# Fitting an antibody to a helical surface of a cofactor biosynthesis protein

The surface covered by this antibody Fv consisted mainly of two helical stretches, a short strand and the tail of its target, a dinitrogenase iron-molybdenum cofactor biosynthesis domain-containing protein from Thermoanaerobacterium thermosaccharolyticum.

Target sequence: MSIRVAVASSDGKFINSHFGRTKSFLIFDVENKKYKFIEKRENNPACYFGEHTYEGMEKSIELISDCNAIIASRIGIGAATLLIKNGIHPYEVVGFINDVLDQFASKIDEKAII

Starting Fv: VH: EVKLEESGGGLVQPGGSMKLSCAASGFDFGNDAMDWVRQSPEKGLEWVAEILPKLVNYAIHYAESVKGRFTVSRDDSKSSVYLQMNSLRAEDTGIYYCSGPRGKYWGQGTLVTVSA VL: QVVLTQSPGIMSASPGEKVTITCSASSSVSFLYWFQQKPGTSPKLWIYSTSKLESGVPARFRGSGSGTSYSLTISRMEAEDAATYYCQQWDLTTTTFGGGTKLEIK

Here is the predicted structure of the unmutated complex.
């Protein structure tokens, strides 16, 4: 069983991006306690120059609507609510992408996320 | 296998009360939003209530038509969601479903009939 | 509160015909979903995020639209497609359904 995970990262190596401010998502498939990079998706941040739009947040969530999980350094309660209602489980983590995904893949109950 | 099973429906008089239950299995219930949706021939599908998981403070929202009369709750230790219905009206008659996030999972429904 | 108006309420189509069902919103919506329901069964998620097919949905189905105007299209009607279709929208606090479109096979 495969789980698709979006990661909010600005440099492709470290998870340091707030969900609402990230300019890109890195997409991984997780299966058999391993992960594989799929693609990068460009994003127009929902929070830009101190300004919020619910349309921008909704578009970011729509962009990753095929994902089962999203990993970002911070996810506001409004964004977390929308993600959960879309069936996308939010995780707040700071760290190197490889380390975080290794832990995620080794510990995840794939059946529980679906 | 994901399974949702509603129970507690039946016949009740206007002004009466009833409590519905939905037992869930096969997924991480504690991290998912749950909804109550009802269906009648007159109105089709009608959303009733949602309850969000602990991560977002168990936020609760109701359809305007039931606000103040219905109370949704959940017990994560029992993987169950509940709907307490008070001051029931004829227009509350219908099949009540519990539903998972995005409407991906539905129970079979339980019939509530409000009739004098 | 957003009102979803589906059209038509009932329609029939012969096998092989193109079918289009519409869902009109009273104000702009963000998340527009479609459900299929057959008599005696629970609704099934059919199309999510306007245009994405749920797993197991035949490729002859297509969802489209934006703003206040959305549609579900079947490129070639099949007998198994006869059902009632509901559109749904939701936001942070509310969810609403359309009144449904009953699609019958001729």
């Amino acid at each position: 069983m495969s789980i698709r995970v979006a990661v909010a990262s600005s440099d492709g190596k470290f998870i340091n991006s707030h969900f609402g401010r990230t300019k890109s998502f890195l997409i991984f498939d997780v299966e058999n306690k391993k992960y594989k990079f799929i693609e990068k998706r460009e994003n127009n941040p929902a929070c830009y120059f101190g300004e919020h739009t619910y349309e921008g947040m909704e578009k970011s969530i729509e962009l990753i609507s095929d994902c089962n999980a999203i990993i970002a350094s911070r996810i506001g309660i409004g964004a977390a609510t929308l993600l959960i209602k879309n069936g996308i489980h939010p995780y707040e983590v700071v760290g190197f992408i490889n380390d975080v995904l290794d832990q995620f893949a080794s510990k995840i109950d794939e059946k529980a996320i679906i | 296998e994901v399974k949702l099973e509603e129970s507690g429906g039946g016949l009740v008089q206007p002004g009466g009360s009833m409590k519905l239950s939905c037992a869930a299995s096969g997924f991480d219930f504690g991290n998912d939003a749950m909804d109550w949706v009802r269906q009648s021939p007159e109105k089709g599908l009608e959303w009733v209530a949602e309850i969000l998981p602990k991560l977002v403070n168990y936020a609760i929202h109701y359809a305007e038509s039931v606000k103040g009369r219905f109370t949704v709750s959940r017990d994560d230790s029992k993987s169950s969601v509940y709907l307490q219905m008070n001051s029931l009206r004829a227009e509350d008659t219908g099949i009540y479903y519990c539903s998972g996030p995005r409407g991906k999972y539905w129970g079979q429904g339980t019939l509530v009939t409000v009739s004098a | 509160q957003v009102v979803l108006t589906q059209s038509p309420g009932i329609m029939s189509a012969s096998p092989g015909e193109k079918v289009t069902i519409t869902c009109s919103a009273s104000s702009s919506v963000s998340f527009l979903y479609w459900f299929q329901q057959k008599p005696g069964t629970s609704p099934k998620l059919w199309i999510y995020s306007t245009s994405k097919l749920e797993s197991g949905v035949p490729a002859r189905f297509r969802g489209s639209g934006s703003g206040t105007s959305y549609s579900l299209t079947i490129s070639r009607m099949e007998a198994e497609d006869a059902a009632t279709y509901y559109c749904q929208q939701w936001d942070l606090t509310t969810t609403t359904f359309g009144g449904g479109t009953k699609l019958e096979i001729k």

The light chain faced the target helix bearing Y54, E58 and E62, while the heavy chain reached H89 and P90 on the strand and A112 and I114 in the tail. Both met the helical stretch from I77 to N86. Numbering is sequential along each chain and follows no antibody convention.

All structures and changes in binding here were predicted, not measured. A script chose the replacements, and each candidate was built on and compared with the incumbent, the best design so far.

## 1. Heavy-chain L55D and light-chain Y48S

Heavy-chain L55 rested against target P90, and light-chain Y48, in the framework, grazed target S65 and D66. Once L55D/Y48S was introduced, the Fv was predicted to bind far more loosely, and the starting design stayed.

No reliable pose emerged. Placing a charge beside proline or removing a large framework ring could each have been costly.

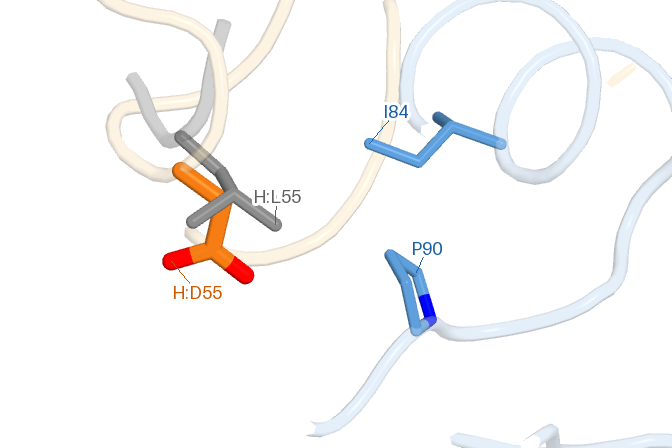
Heavy-chain L55D is shown near target I84 and P90, with the old side chain gray, the new one orange and target residues blue. Dashes in these pictures mark polar contacts in a single prediction; the text goes by what most predictions agree on, which may be fewer bonds.

## 2. Heavy-chain N57L and light-chain Y48H

Heavy-chain N57 only brushed target I77, as light-chain Y48 did target S65 and D66. The predicted effect of N57L/Y48H on binding was a reduction, and the pair was dropped.

The complex could not be modelled with confidence. Both candidates lacking light-chain Y48 had lost ground, hinting at a structural role, but neither changed it alone.

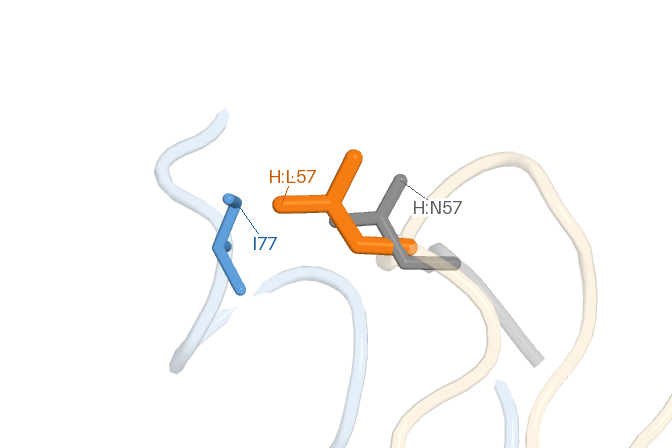
Heavy-chain N57L is shown beside target I77.

## 3. Light-chain S30T

Light-chain S30, in CDR-L1, lay against target E58 and hydrogen-bonded to it. When S30T was introduced, computed binding held steady, so the incumbent remained.

Threonine kept the hydroxyl and the bond while also touching target E62. Its extra methyl group apparently added little.

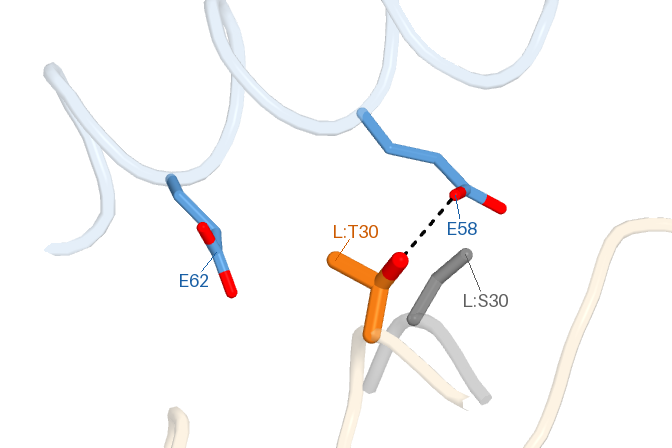
Light-chain S30T is shown with target E58 and E62.

## 4. Heavy-chain P53F and light-chain L92F

Heavy-chain P53 contacted target I84. Light-chain L92 nestled among target Y54, T81 and L82, its backbone bonding to target K85. Modelling of P53F/L92F gave severely impaired binding, and both were discarded.

There was no trustworthy structure to inspect. Either ring may have crowded an occupied space, and losing proline may have loosened CDR-H2.

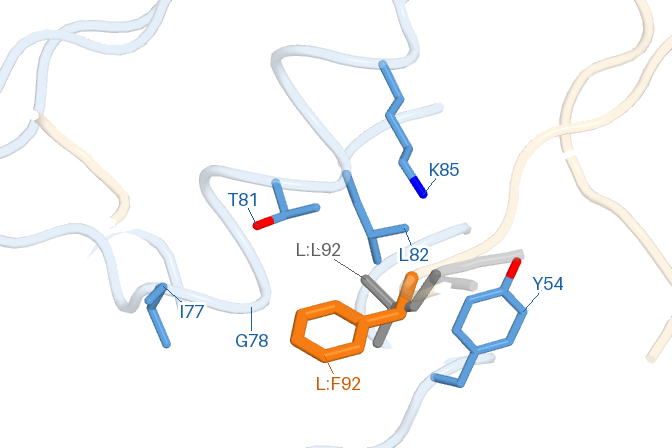
Light-chain L92F is shown among target Y54, I77, G78, T81, L82 and K85.

## 5. Heavy-chain V56I/Y105I

Heavy-chain V56 sat on target I77, A80, T81 and I84, while heavy-chain Y105 leaned on target I114 and bonded to its backbone. With V56I/Y105I in place, the Fv was expected to bind much as before, and the incumbent stood.

Both isoleucines preserved the packing, but the bond to target I114 disappeared, as did the packing of heavy-chain D28 against target A112. Those tail contacts therefore seemed minor.

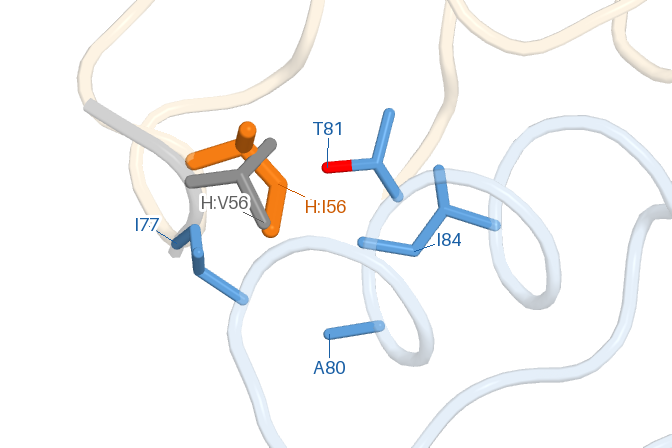
Heavy-chain V56I is shown against target I77, A80, T81 and I84.

## 6. Heavy-chain L52R/Y105H

Heavy-chain L52 lay against target T81 and K85, and heavy-chain Y105 held target I114. Judged against the incumbent, the computed effect of L52R/Y105H was a large reduction in binding, and neither was kept.

The pose was too uncertain to assign contacts. Repulsion between arginine and target K85 was a plausible cause, although the histidine could not be excluded.

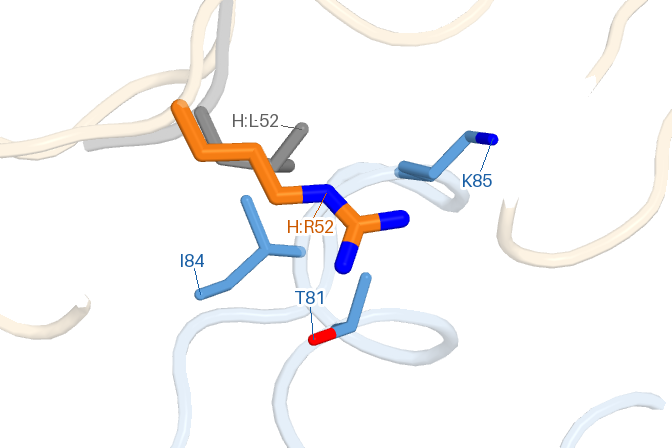
Heavy-chain L52R is shown near target T81, I84 and K85, with the variant laid onto the earlier design's pose.

## 7. Heavy-chain N31K/D32N

In CDR-H1, heavy-chain N31 skimmed target I84 and H89, and heavy-chain D32 hydrogen-bonded to that histidine. When N31K/D32N was introduced, predicted binding improved, and this candidate became the incumbent.

The lysine bonded to target Y91, whereas the new asparagine scarcely reached target H89. Elsewhere, light-chain L92 gained a backbone hydrogen bond to target Y54. Lysine's length probably helped by bringing a donor within range of the tyrosine, though the replacements came together.

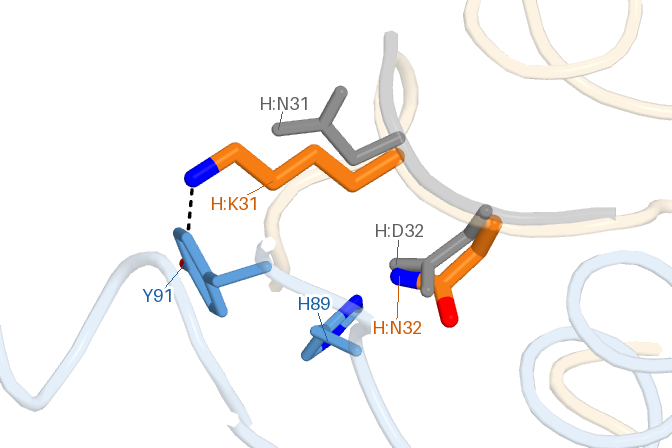
Heavy-chain N31K/D32N is shown with target H89 and Y91.

## 8. Light-chain T95I

Light-chain T95, in CDR-L3, had no lasting contact with the target. The prediction for T95I was essentially unaltered binding, and threonine stayed.

Isoleucine found no steady partner either, a reminder that a CDR residue need not belong to the interface.

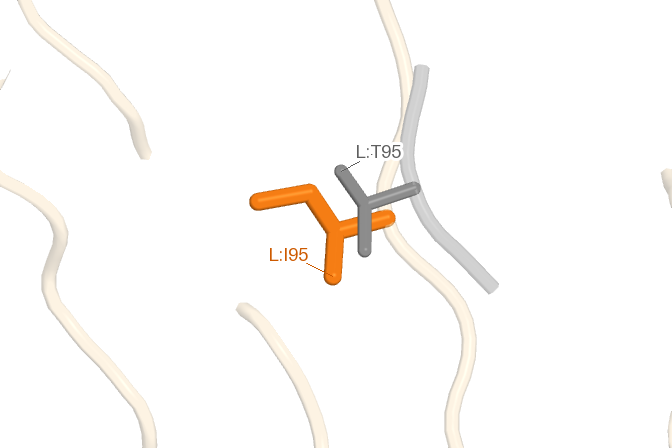
Light-chain T95I is shown with no target residue close enough to be drawn.

## 9. Heavy-chain N32D and light-chain S30N

Heavy-chain N32 hardly touched target H89, while light-chain S30 now contacted target Y54 and bonded to target E58. Once N32D/S30N was made, the modelled Fv bound about as before, leaving the incumbent in place.

Aspartate restored the bond to target H89, and light-chain N30 maintained the one to target E58. Contacts gained elsewhere, including heavy-chain R102 with the backbone of target S65, brought no evident benefit. The neutral reversion pointed to heavy-chain K31 as the source of the earlier gain, unless S30N masked a difference.

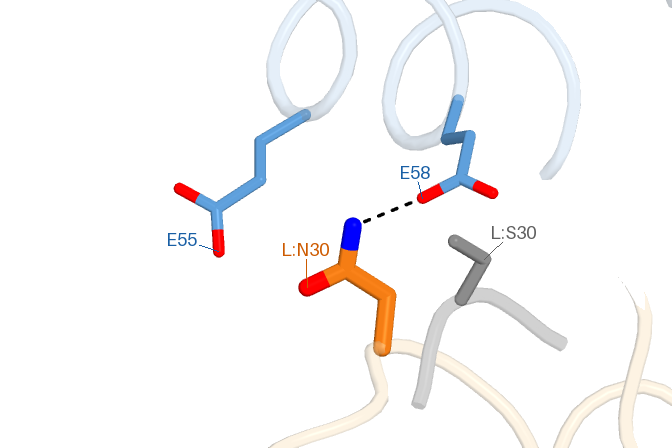
Light-chain S30N is shown near target E55 and E58, with the old binder laid onto the new pose.

## 10. Heavy-chain E50Q and light-chain W90Y

Heavy-chain E50 formed a salt bridge with target K85, and light-chain W90 covered target K85 and N86. The predicted effect of E50Q/W90Y on binding was neutral, and the pair was not retained.

Glutamine touched and hydrogen-bonded to the lysine, while tyrosine kept the packing and added a bond to target N86. The salt bridge thus appeared replaceable, although new bonds may have offset its loss.

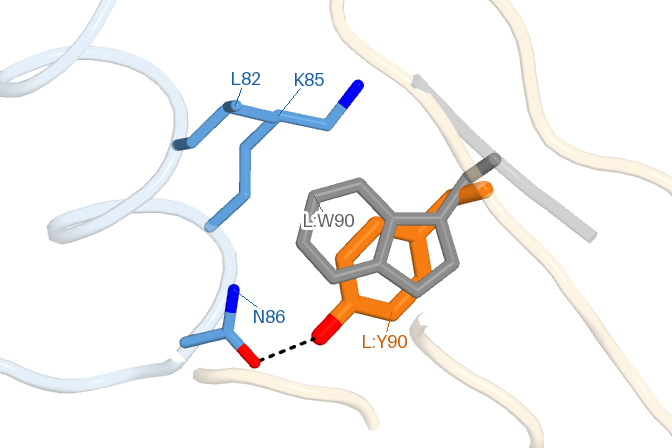
Light-chain W90Y is shown with target L82, K85 and N86.

## 11. Heavy-chain D28E/E50W

Heavy-chain D28 rested on target A112, and heavy-chain E50 paired with target K85. When D28E/E50W was introduced, computed binding declined, so the incumbent stayed.

The new glutamate made a backbone-to-backbone bond with target A112, and tryptophan pressed against target K85. That lysine gained a salt bridge to heavy-chain D35 but lost its bond to the backbone of light-chain D91. Since uncharged glutamine had been tolerated, tryptophan's bulk was a likelier cause than lost charge, though D28E may have contributed.

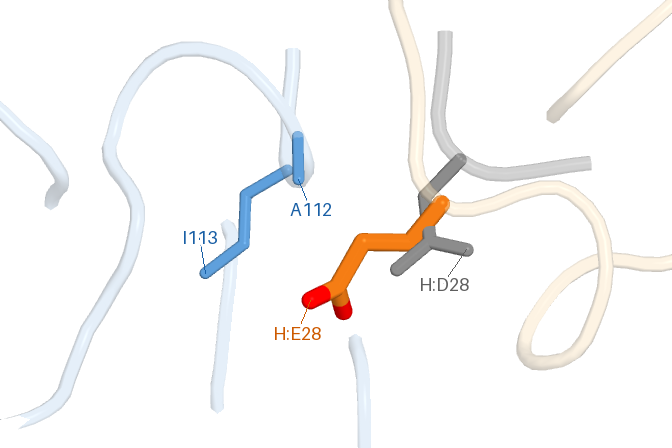
Heavy-chain D28E is shown beside target A112 and I113.

## 12. Heavy-chain V56L and light-chain S49Q

Heavy-chain V56 contacted target I77, A80 and I84, and light-chain S49 grazed target E62 and N86. Modelling of V56L/S49Q returned about the same binding, and neither was carried forward.

Leucine traded target I77 for T81, with which heavy-chain L52 lost contact. Glutamine lay against target E62 and bonded to target S65 and N86. Such bonds may merely have replaced bonds to water.

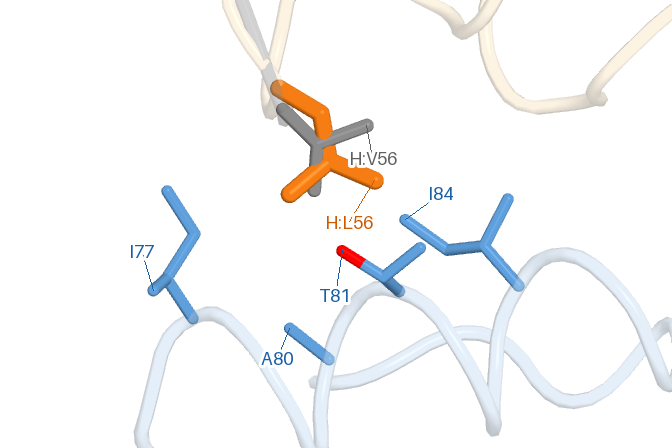
Heavy-chain V56L is shown against target I77, A80, T81 and I84.

## 13. Light-chain W90S/L92M

Light-chain W90 lay over target K85 and N86. Light-chain L92 touched target G78, T81 and L82, with backbone bonds to target Y54 and K85. With W90S/L92M in place, the Fv was predicted to bind more tightly and became the incumbent.

Methionine kept leucine's contacts and added packing against target Y54, while serine only brushed target K85. Heavy-chain Y105 bonded to target I114 again and light-chain S49 gained a bond to target S65, but light-chain K52 lost its bond to target E62. Flexible methionine may have fitted better, or removing tryptophan may have let the loop settle; their shares were not separated.

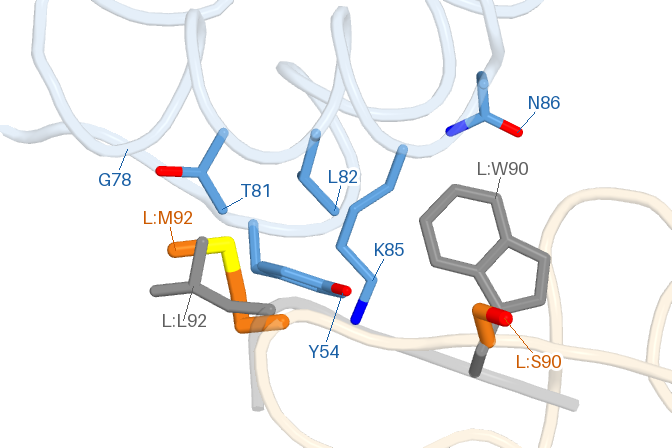
Light-chain W90S/L92M is shown among target Y54, G78, T81, L82, K85 and N86.

## 14. Light-chain S90I

Light-chain S90 made only glancing contact with target K85. The computed effect of S90I on binding was an improvement, and it was carried forward.

Isoleucine packed against the lysine, and as the sole replacement it earned the credit. Lysine has a hydrocarbon stem beneath its charge, which probably suited a nonpolar neighbor larger than serine.

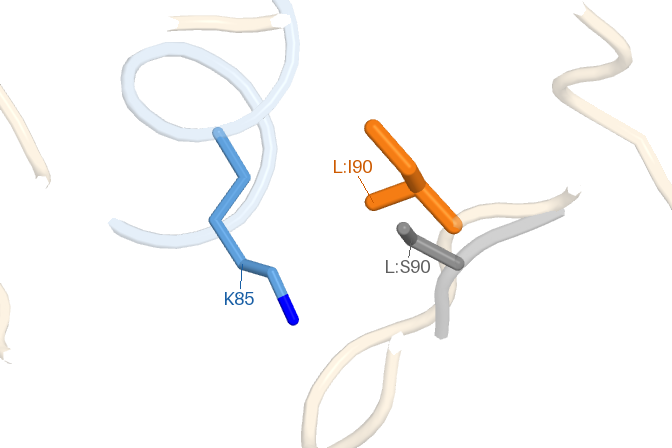
Light-chain S90I is shown beside target K85.

## 15. Heavy-chain A33V

Heavy-chain A33 just reached target I84. When A33V was introduced, predicted binding held steady, and alanine was retained.

Valine made fuller contact with target I84 and K85. The contacts did not explain why this brought no gain.

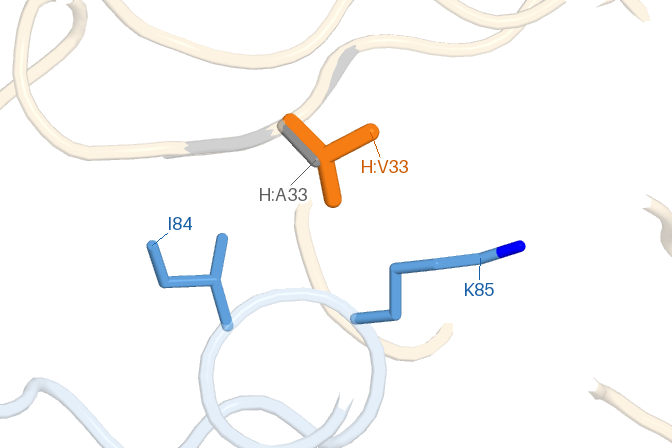
Heavy-chain A33V is shown with target I84 and K85.

## 16. Light-chain T94S

Light-chain T94 bonded to target K85 through its backbone. The prediction for T94S was essentially unaltered binding, and the incumbent stood.

Serine made the same bond, presumably because a backbone interaction did not need threonine's methyl group.

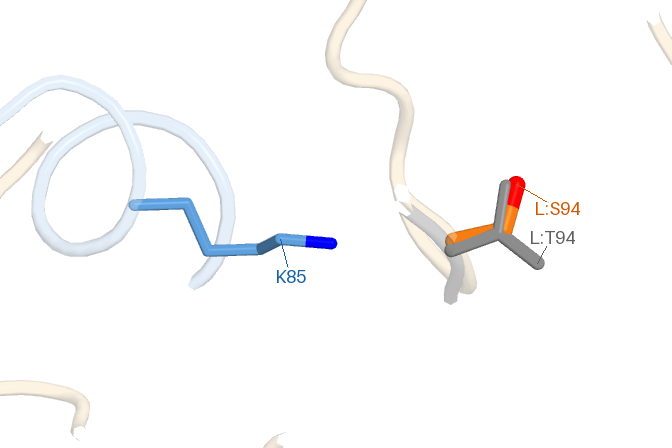
Light-chain T94S is shown beside target K85.

## The resulting design and what the target wanted

Candidate 14 was the best overall, carrying heavy-chain N31K/D32N and light-chain W90I/L92M. It was predicted to bind far better than the starting Fv, and its interface was modelled with confidence.

Final Fv: VH: EVKLEESGGGLVQPGGSMKLSCAASGFDFGKNAMDWVRQSPEKGLEWVAEILPKLVNYAIHYAESVKGRFTVSRDDSKSSVYLQMNSLRAEDTGIYYCSGPRGKYWGQGTLVTVSA VL: QVVLTQSPGIMSASPGEKVTITCSASSSVSFLYWFQQKPGTSPKLWIYSTSKLESGVPARFRGSGSGTSYSLTISRMEAEDAATYYCQQIDMTTTTFGGGTKLEIK

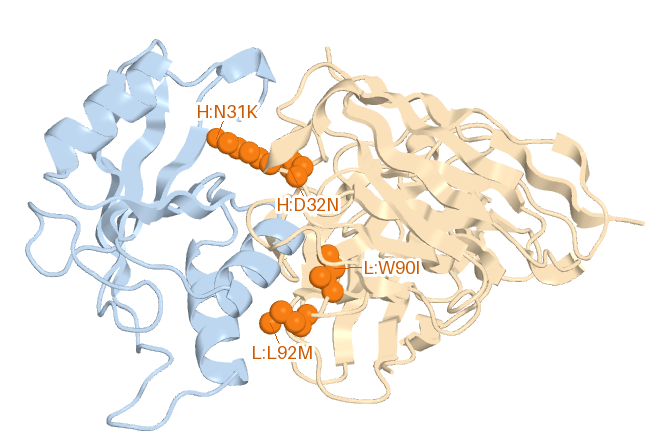
The whole final complex is shown with the target pale blue, the binder pale orange and side chains that differ from the start as orange spheres.

The predictions favored enclosing target K85 with a polar partner at heavy-chain 50, backbone bonds from light-chain 91, 92 and 94, and nonpolar packing from heavy-chain L52 and light-chain I90. Isoleucine beat serine at that last position but was never compared directly with the aromatics.

Around this center, they favored aliphatic side chains at light-chain 92, facing target Y54 and T81, and at heavy-chain 56, where valine, isoleucine and leucine all served. The best design also had a long donor at heavy-chain 31 for target Y91, a small polar residue at light-chain 30 for target E58, and light-chain Y33 bonded to target N86.

On the evidence of paired replacements only, the predictions argued against arginine at heavy-chain 52, aspartate at heavy-chain 55, large rings at heavy-chain 50 or 53 or light-chain 92, and the loss of light-chain Y48.